# Fitting a minibinder to an LppP/LprE family lipoprotein

How can a small protein grip a surface that mixes oily and charged groups? This site, on an LppP/LprE family lipoprotein from an uncultured Corynebacterium species, presents nonpolar side chains beside charged ones and exposed loop backbone. Covering the nonpolar parts releases water, but burying a polar group without a partner costs energy.

Every statement about binding here rests on calculated structures and outcomes, not on experiments.

Target sequence: MKKKIPIMCMAFLLAVSLAPAQPVGAAEAPSQAKTAREEKSRSKCGTMSGPEALVASMYRVPGPGKNYRWDPTKADLTGYDPCQPFSWIVLRVAGATGSSPQQIMFFYRGEFVGRATKQAFGFSPTINRIATNKIKVTFTWAQNNEPNAKASGKAESVYTLMPASKTVRHSGQLPPGVEPVYTE

Starting minibinder, 89 residues: DEKEKEYRSGKSLIKKILRNIKKGYKEDGDIEQAVNILEASIKFFRKTYPDSAFWVDKIEEYFDEFKEDGEDDPEELIEWIDEVLKRDN

Computed backbone of the complex, before any changes:
Amino acid sequence: MKKKIPIMCMAFLLAVSLAPAQPVGAAEAPSQAKTAREEKSRSKCGTMSGPEALVASMYRVPGPGKNYRWDPTKADLTGYDPCQPFSWIVLRVAGATGSSPQQIMFFYRGEFVGRATKQAFGFSPTINRIATNKIKVTFTWAQNNEPNAKASGKAESVYTLMPASKTVRHSGQLPPGVEPVYTE
Amino acid sequence: DEKEKEYRSGKSLIKKILRNIKKGYKEDGDIEQAVNILEASIKFFRKTYPDSAFWVDKIEEYFDEFKEDGEDDPEELIEWIDEVLKRDN
């Protein structure tokens, strides 16, 4: 049995040397690697903030009716995230009450892709992302003989983003008198 | 400078909004909605981008003159938008 282990040990040492060879001389400092990954993550995000996306896209939303004006300062931006494939903004009117017109604006990474309903709807909905490309909206309305404060009517809708076409599909129910946006 | 960066961002955004208002008007023909969106956007910019206020004030001043002279004329609105956009092209 030849004792040429020193040569194979040199090969092992070279492999070990290669593994730790760059920890000190690393131009690959952890901060650089972290920055590169953050930059790649940001490259998948839209560039607009919530306020920017809102006012840049408001022209795509029909007016709330003759006695109302959309007020972007009252919008709910908590559902907006330009790094998510599917997010939303709730647009509200000046001087709004519980039954005043609202509309949901949908975004693909900050690009406006649709609205929830043909006409503005009343009462604040509950909105949850239930999948990467799906948003569930629970609408409320005052049923017969109910005061607005005790509105108990519920309708659940699911909005599905089709990312290739940048279109939104709707399934489920809407409140009485609320019509869907055209599916074409 | 942070103030200069905010000024340039606000200017760039309002020009994007003007292009979108023009596009929406060409699609819908609704002059009243175009005017309302512009007014709402100016108000929103004053609140959100205070360092851009000079540029927003200047745009609002020109828009007030437009409203006085021919607020119902869609060609005048479009020409006004085009003049504002042309200044940086």

The binder meets the site mainly through helices 1 and 2. Edits are always to the binder, and each design is compared with the parent, the best design so far.

## Design 1

Lys47Val replaces a helix 2 lysine that grazes target Thr73. The edit is predicted to be beneficial, and this design becomes the parent. Val47 makes no steady contact, but binder Phe44 now reaches Thr73, so the gain may be indirect.

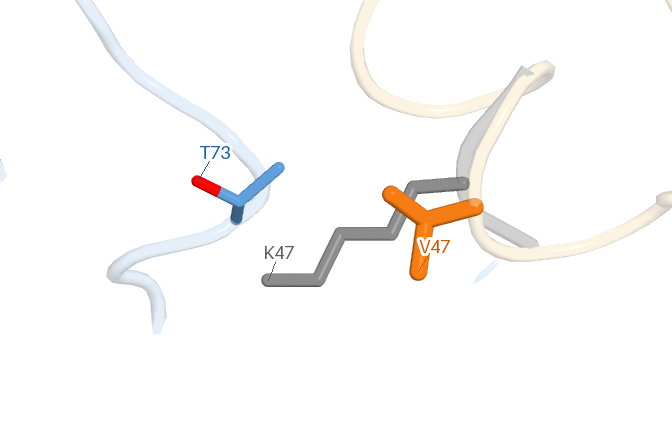
Lys47Val near target Thr73, with the old side chain gray, the new one orange and the target blue. Each close-up shows one of several predicted models, with close polar atoms joined by dashes; the text counts only contacts that most of the models share.

## Design 2

Lys16Leu and Asn20Met alter helix 1. Lys16 rests on target Met48, while Asn20 lies against target Tyr59 and hydrogen bonds to the backbone of target Ala56. The pair is strongly disfavored by the calculation. No reliable pose emerges; losing the hydrogen bond may contribute, but the edits cannot be separated.

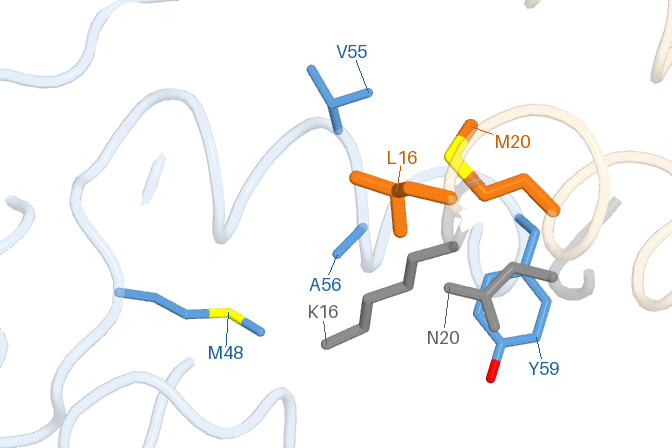
Lys16Leu and Asn20Met laid onto the parent's pose, with target Met48, Ala56 and Tyr59.

## Design 3

In helix 2, Asn36Val changes a residue touching target Arg69, and Ser41Leu one that brushes target Val55. This design ranks far worse. Its placement is uncertain, so contacts offer no explanation, although leucine could be too large for the serine's space.

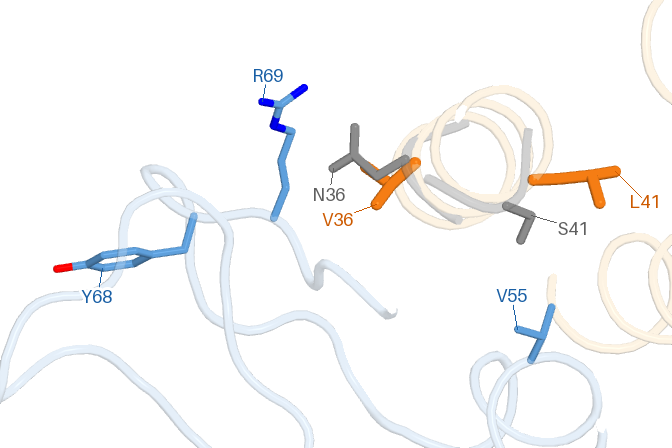
Asn36Val and Ser41Leu laid onto the parent's pose, with target Val55 and Arg69.

## Design 4

Lys16Met and Lys23Trp replace helix 1 lysines lying against target Met48 and Tyr59, respectively. Together they are predicted to be severely damaging. The model finds no convincing arrangement, so the cause is unclear, but adding nonpolar surface is evidently no guarantee of improvement.

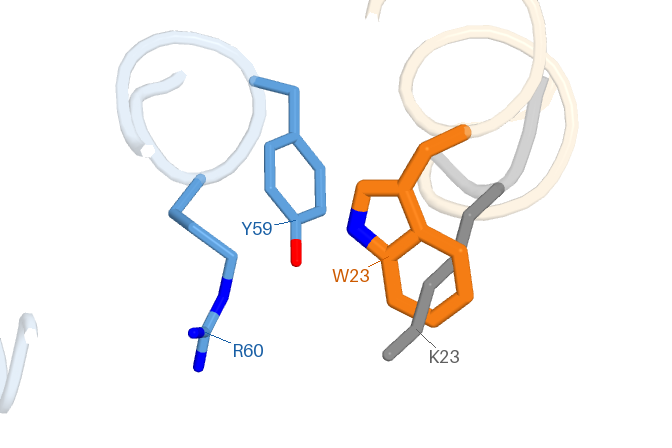
Lys23Trp laid onto the parent's pose, with target Tyr59 and Arg60.

## Design 5

Ile17Tyr changes the helix 1 residue covering target Val55, and Asn20Gln lengthens the amide that meets target Ala56 and Tyr59. The calculation heavily disfavors the combination. Again there is no trustworthy pose. Both replacements are larger, so crowding is a possible cause.

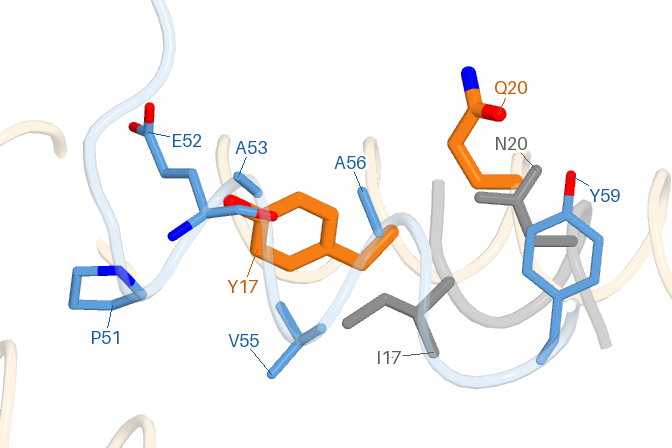
Ile17Tyr and Asn20Gln near target Val55, Ala56 and Tyr59.

## Design 6

Gln33His and Ser41Val lie in helix 2, where Gln33 hydrogen bonds to the backbone of target Val61 and Ser41 skims target Val55. The design ranks far better and becomes the parent.

In a shifted pose, His33 hydrogen bonds to the target backbone at Tyr59 and Val61 and packs against target Tyr59 and Pro62. Val41 remains peripheral. Helix 1 gains contacts with target Val55, Ala56 and Tyr59, though binder Asn20 leaves Tyr59 and binder Tyr49 loses its hydrogen bond to target Glu52. Histidine's polar, flat ring plausibly suits backbone beside a proline, but neither edit is tested alone.

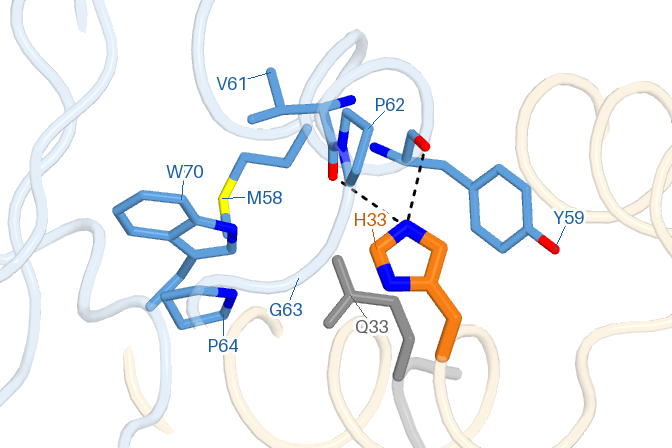
Gln33His with target Tyr59, Val61, Pro62 and Gly63.

## Design 7

Gly24His changes a helix 1 residue that scarcely reaches target Tyr59. In helix 2, Ile37Val alters a contact with target Met58 and Tyr59, Ala40Gly one with target Pro72, and Phe44Met one with target Pro51, Val55 and Pro72. The set is predicted to be advantageous and is carried forward.

His24 now lies against Tyr59, Val37 keeps its partners, Gly40 makes only glancing contact, and Met44 adds target Thr73. Binder Asn20 trades its hydrogen bond for packing on Tyr59, while binder Lys43 and Phe45 gain contacts and Leu13 and Lys16 lose some. Smaller or more flexible side chains may let helix 2 settle better, but the credit belongs to the group.

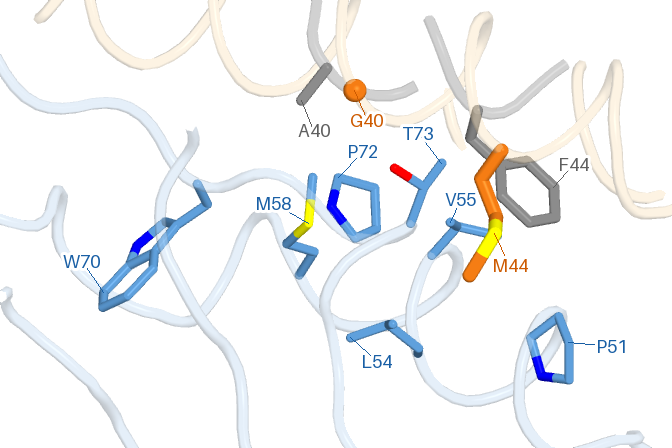
Phe44Met and Ala40Gly with target Pro51, Val55, Met58, Pro72 and Thr73.

## Design 8

Gly40Phe puts a ring where helix 2 only brushes target Met58 and Pro72. The edit is predicted to be deleterious. Phe40 contacts both, plus target Val55, but the pose shifts. Although binder Asn36 gains a hydrogen bond to the backbone of target Trp70, binder Lys43 loses its salt bridge to target Asp71, and binder Leu13 leaves target Glu52. The ring probably acts as a wedge.

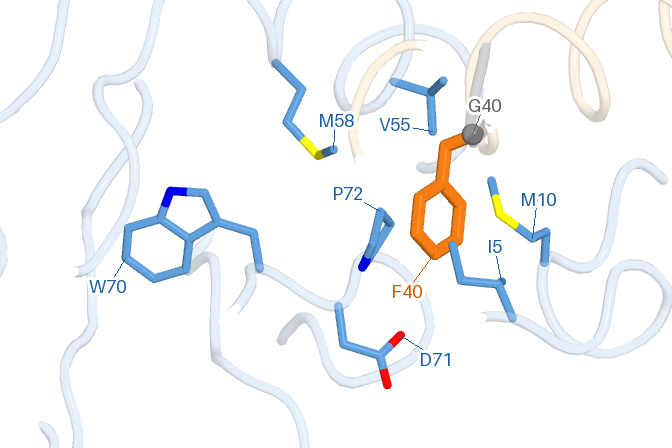
Gly40Phe with target Val55, Met58 and Pro72, the parent laid onto the new pose.

## Design 9

Ile17Leu and Ile21Val modify helix 1, where Ile17 covers target Val55 and Ala56 and Ile21 meets target Tyr59. Conservative as they are, the edits rank far worse. Both residues keep their partners, and binder His33 even gains a hydrogen bond, so the contacts do not explain the drop. Exact side-chain shape may matter.

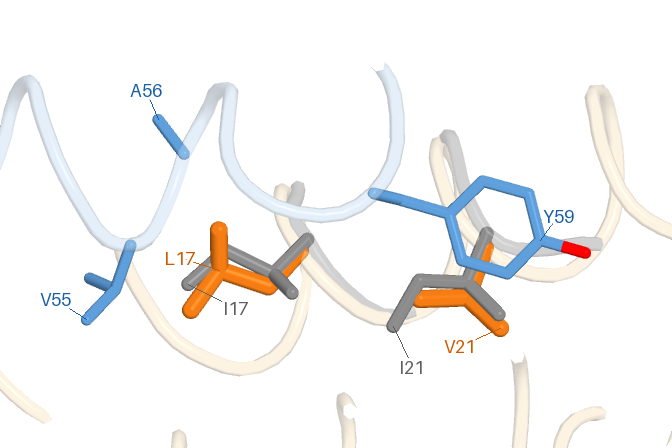
Ile17Leu and Ile21Val with target Val55, Ala56 and Tyr59, the parent laid onto the new pose.

## Design 10

Ser9Asn changes a helix 1 residue just within reach of target Glu52. The edit is predicted to be neutral, and the parent stays. Asn9 has no lasting contact, suggesting that this position contributes little.

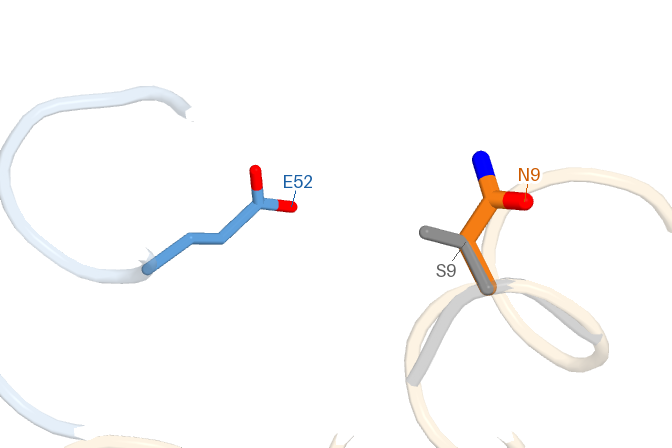
Ser9Asn near target Glu52.

## Design 11

His24Thr replaces the helix 1 ring against target Tyr59. Lys43His replaces the helix 2 lysine that touches target Thr73 and pairs with target Asp71. The result is predicted to be highly deleterious. Thr24 hardly reaches Tyr59, His43 retains only Thr73, and binder Tyr49 stops packing on target Glu52. Shorter and usually uncharged, histidine is probably a poor substitute in the salt bridge, though either edit could be responsible.

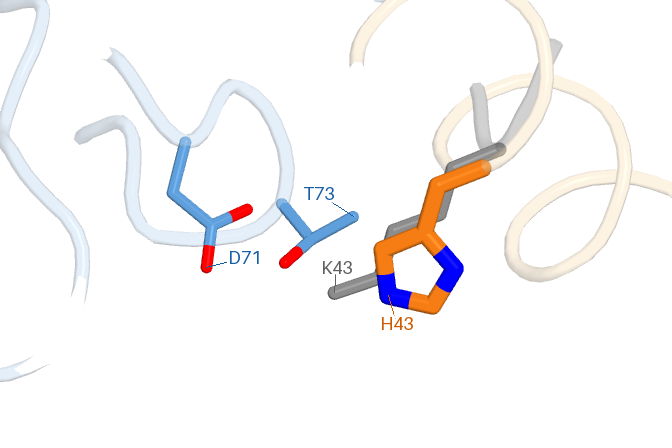
Lys43His with target Asp71 and Thr73, the parent laid onto the new pose.

## Design 12

Leu13Asn, Gly40Glu, Phe45Asp and Tyr49Arg span both helices and the following loop. Leu13 and Tyr49 contact target Glu52, Phe45 touches target Val55, and Gly40 sits near target Met58 and Pro72. This design ranks much worse. The binder adopts a different pose in which Asn13, Asp45 and Arg49 lack stable contacts and Glu40 presses on Met58 and Pro72. Placing charge against nonpolar surface is a likely cost.

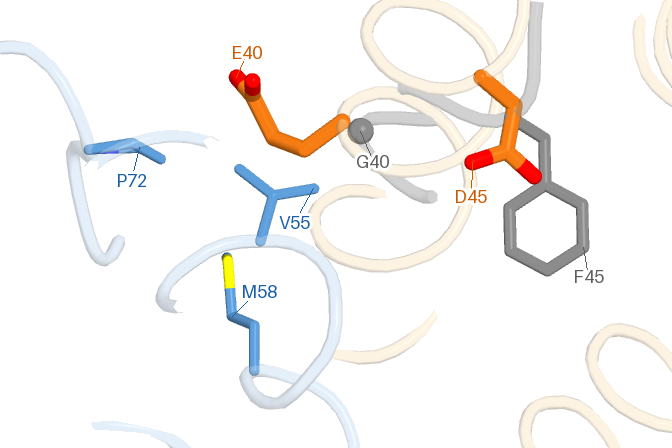
Gly40Glu and Phe45Asp with target Val55, Met58 and Pro72, the parent laid onto the new pose.

## Design 13

Asn20Val changes only the helix 1 amide resting on target Tyr59. The calculation disfavors it. Val20 leaves Tyr59 and just grazes target Ala56. As the pose shifts, binder Asp28 and His33 gain hydrogen bonds to Tyr59, while binder Phe45 and Tyr49 lose packing. Valine's branching close to the backbone may fit poorly here.

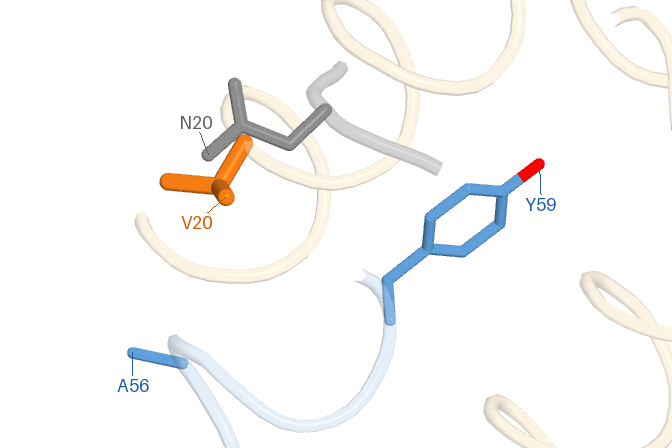
Asn20Val with target Ala56 and Tyr59.

## Design 14

Leu13Tyr and Tyr49Asn alter the contacts with target Glu52. Val37Asn changes a residue against target Met58 and Tyr59, and Glu39Leu replaces the salt-bridge partner of target Arg69. The combination is predicted to be very damaging. The pose moves, and Tyr13 gains target Val55 and a hydrogen bond to the Glu52 backbone, but Leu39 and Asn49 disengage. The lost charge pair and the polar Asn37 against nonpolar surface may outweigh those gains.

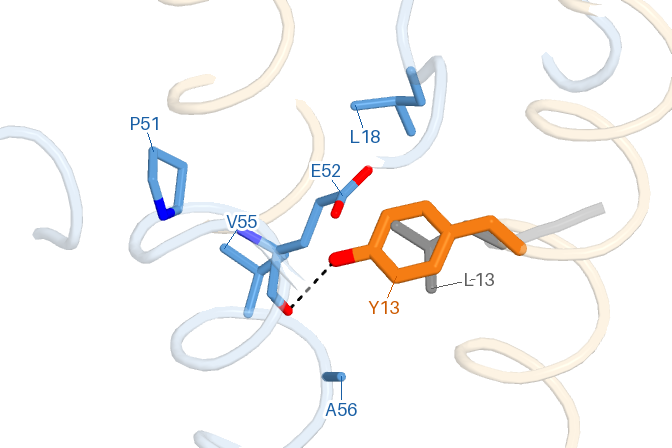
Leu13Tyr with target Glu52 and Val55, the parent laid onto the new pose.

## Design 15

Asn20Asp adds a charge to the helix 1 residue beside target Tyr59. It is predicted to be tolerated, ranking about level with the parent, which is retained. Asp20 keeps the contact. Aspartate shares asparagine's shape and valine does not, so shape seems more important here than charge.

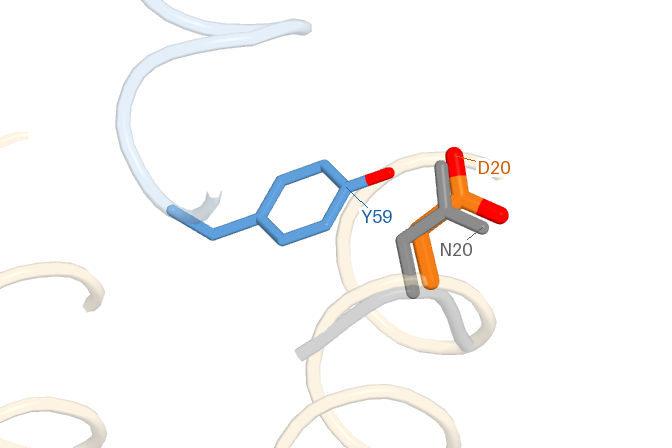
Asn20Asp beside target Tyr59.

## Design 16

Asn20Ala and His24Ala trim helix 1 residues against target Tyr59. In helix 2, Glu39Val replaces the partner of target Arg69, and Phe45Leu shrinks a contact with target Val55. The design ranks worse. Both alanines still meet Tyr59, but Val39 and Leu45 only brush their partners. The missing salt bridge and thinner packing could each contribute.

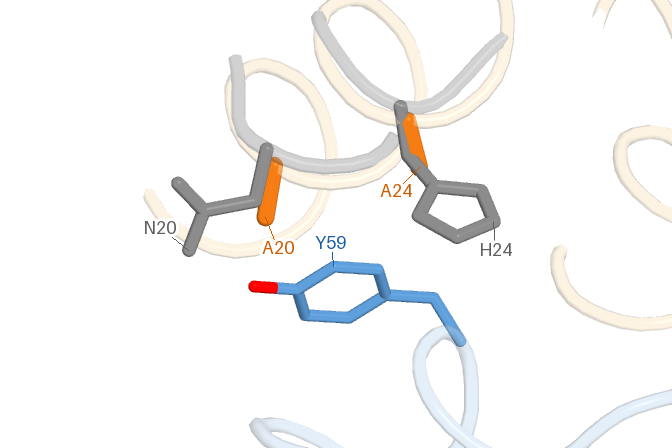
Asn20Ala and His24Ala with target Tyr59, the parent laid onto the new pose.

## Design 17

Ile14Leu changes a helix 1 residue with no steady target contact, and Thr48Met a helix 2 residue touching target Pro51. The pair is favored by the calculation and is kept. Leu14 stays off the interface, while Met48 of the binder spreads over target Pro51, Glu52 and Val55. Binder Phe45 and Tyr49 lose their contacts with Val55 and Glu52. The long methionine plausibly covers this patch better, although Leu14 could help indirectly.

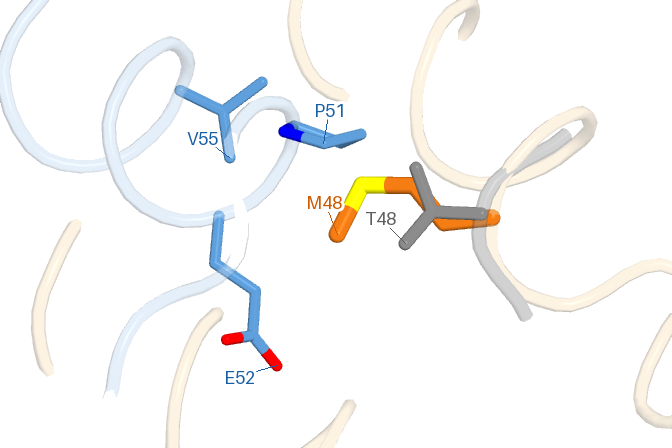
Thr48Met with target Pro51, Glu52 and Val55.

## What this target wants

Design 17 is the best overall, ranking far above the start with a confidently predicted interface. It carries Ile14Leu, Gly24His, Gln33His, Ile37Val, Ala40Gly, Ser41Val, Phe44Met, Lys47Val and Thr48Met.

Final sequence: DEKEKEYRSGKSLLKKILRNIKKHYKEDGDIEHAVNVLEGVIKMFRVMYPDSAFWVDKIEEYFDEFKEDGEDDPEELIEWIDEVLKRDN

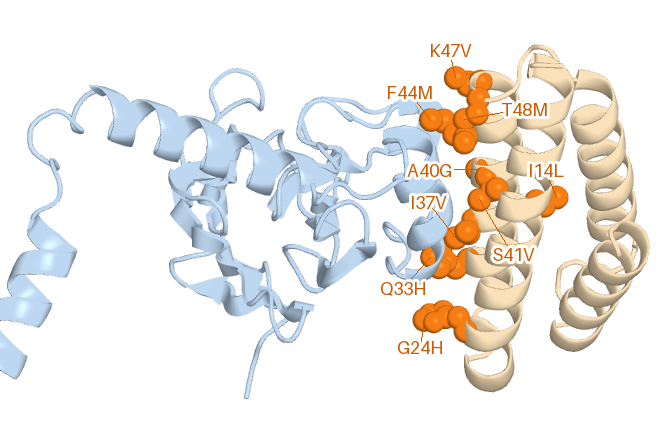
The final complex, with the target pale blue, the binder pale orange and changed side chains as orange spheres.

The predictions favor a closely fitted nonpolar center. Binder Ile17 covers target Val55 and Ala56, and flexible methionines at binder positions 44 and 48 cover target Pro51 and Val55, with Leu13 against target Glu52. Target Tyr59 is surrounded by binder Ile21, His24, Val37 and an asparagine or aspartate at position 20, while binder Tyr25 hydrogen bonds to its backbone.

Around that center, the favored designs supply polar partners. Binder His33 hydrogen bonds to the target backbone at Val61 and Gly63, binder Glu39 pairs with target Arg69, and binder Lys43 pairs with target Asp71. Many of these preferences come from combined edits and remain tentative individually.

The calculations argue against bulk at binder position 40, valine at 20, reshaping the isoleucines at 17 and 21 together, giving up the salt bridges, and placing charges against the nonpolar center.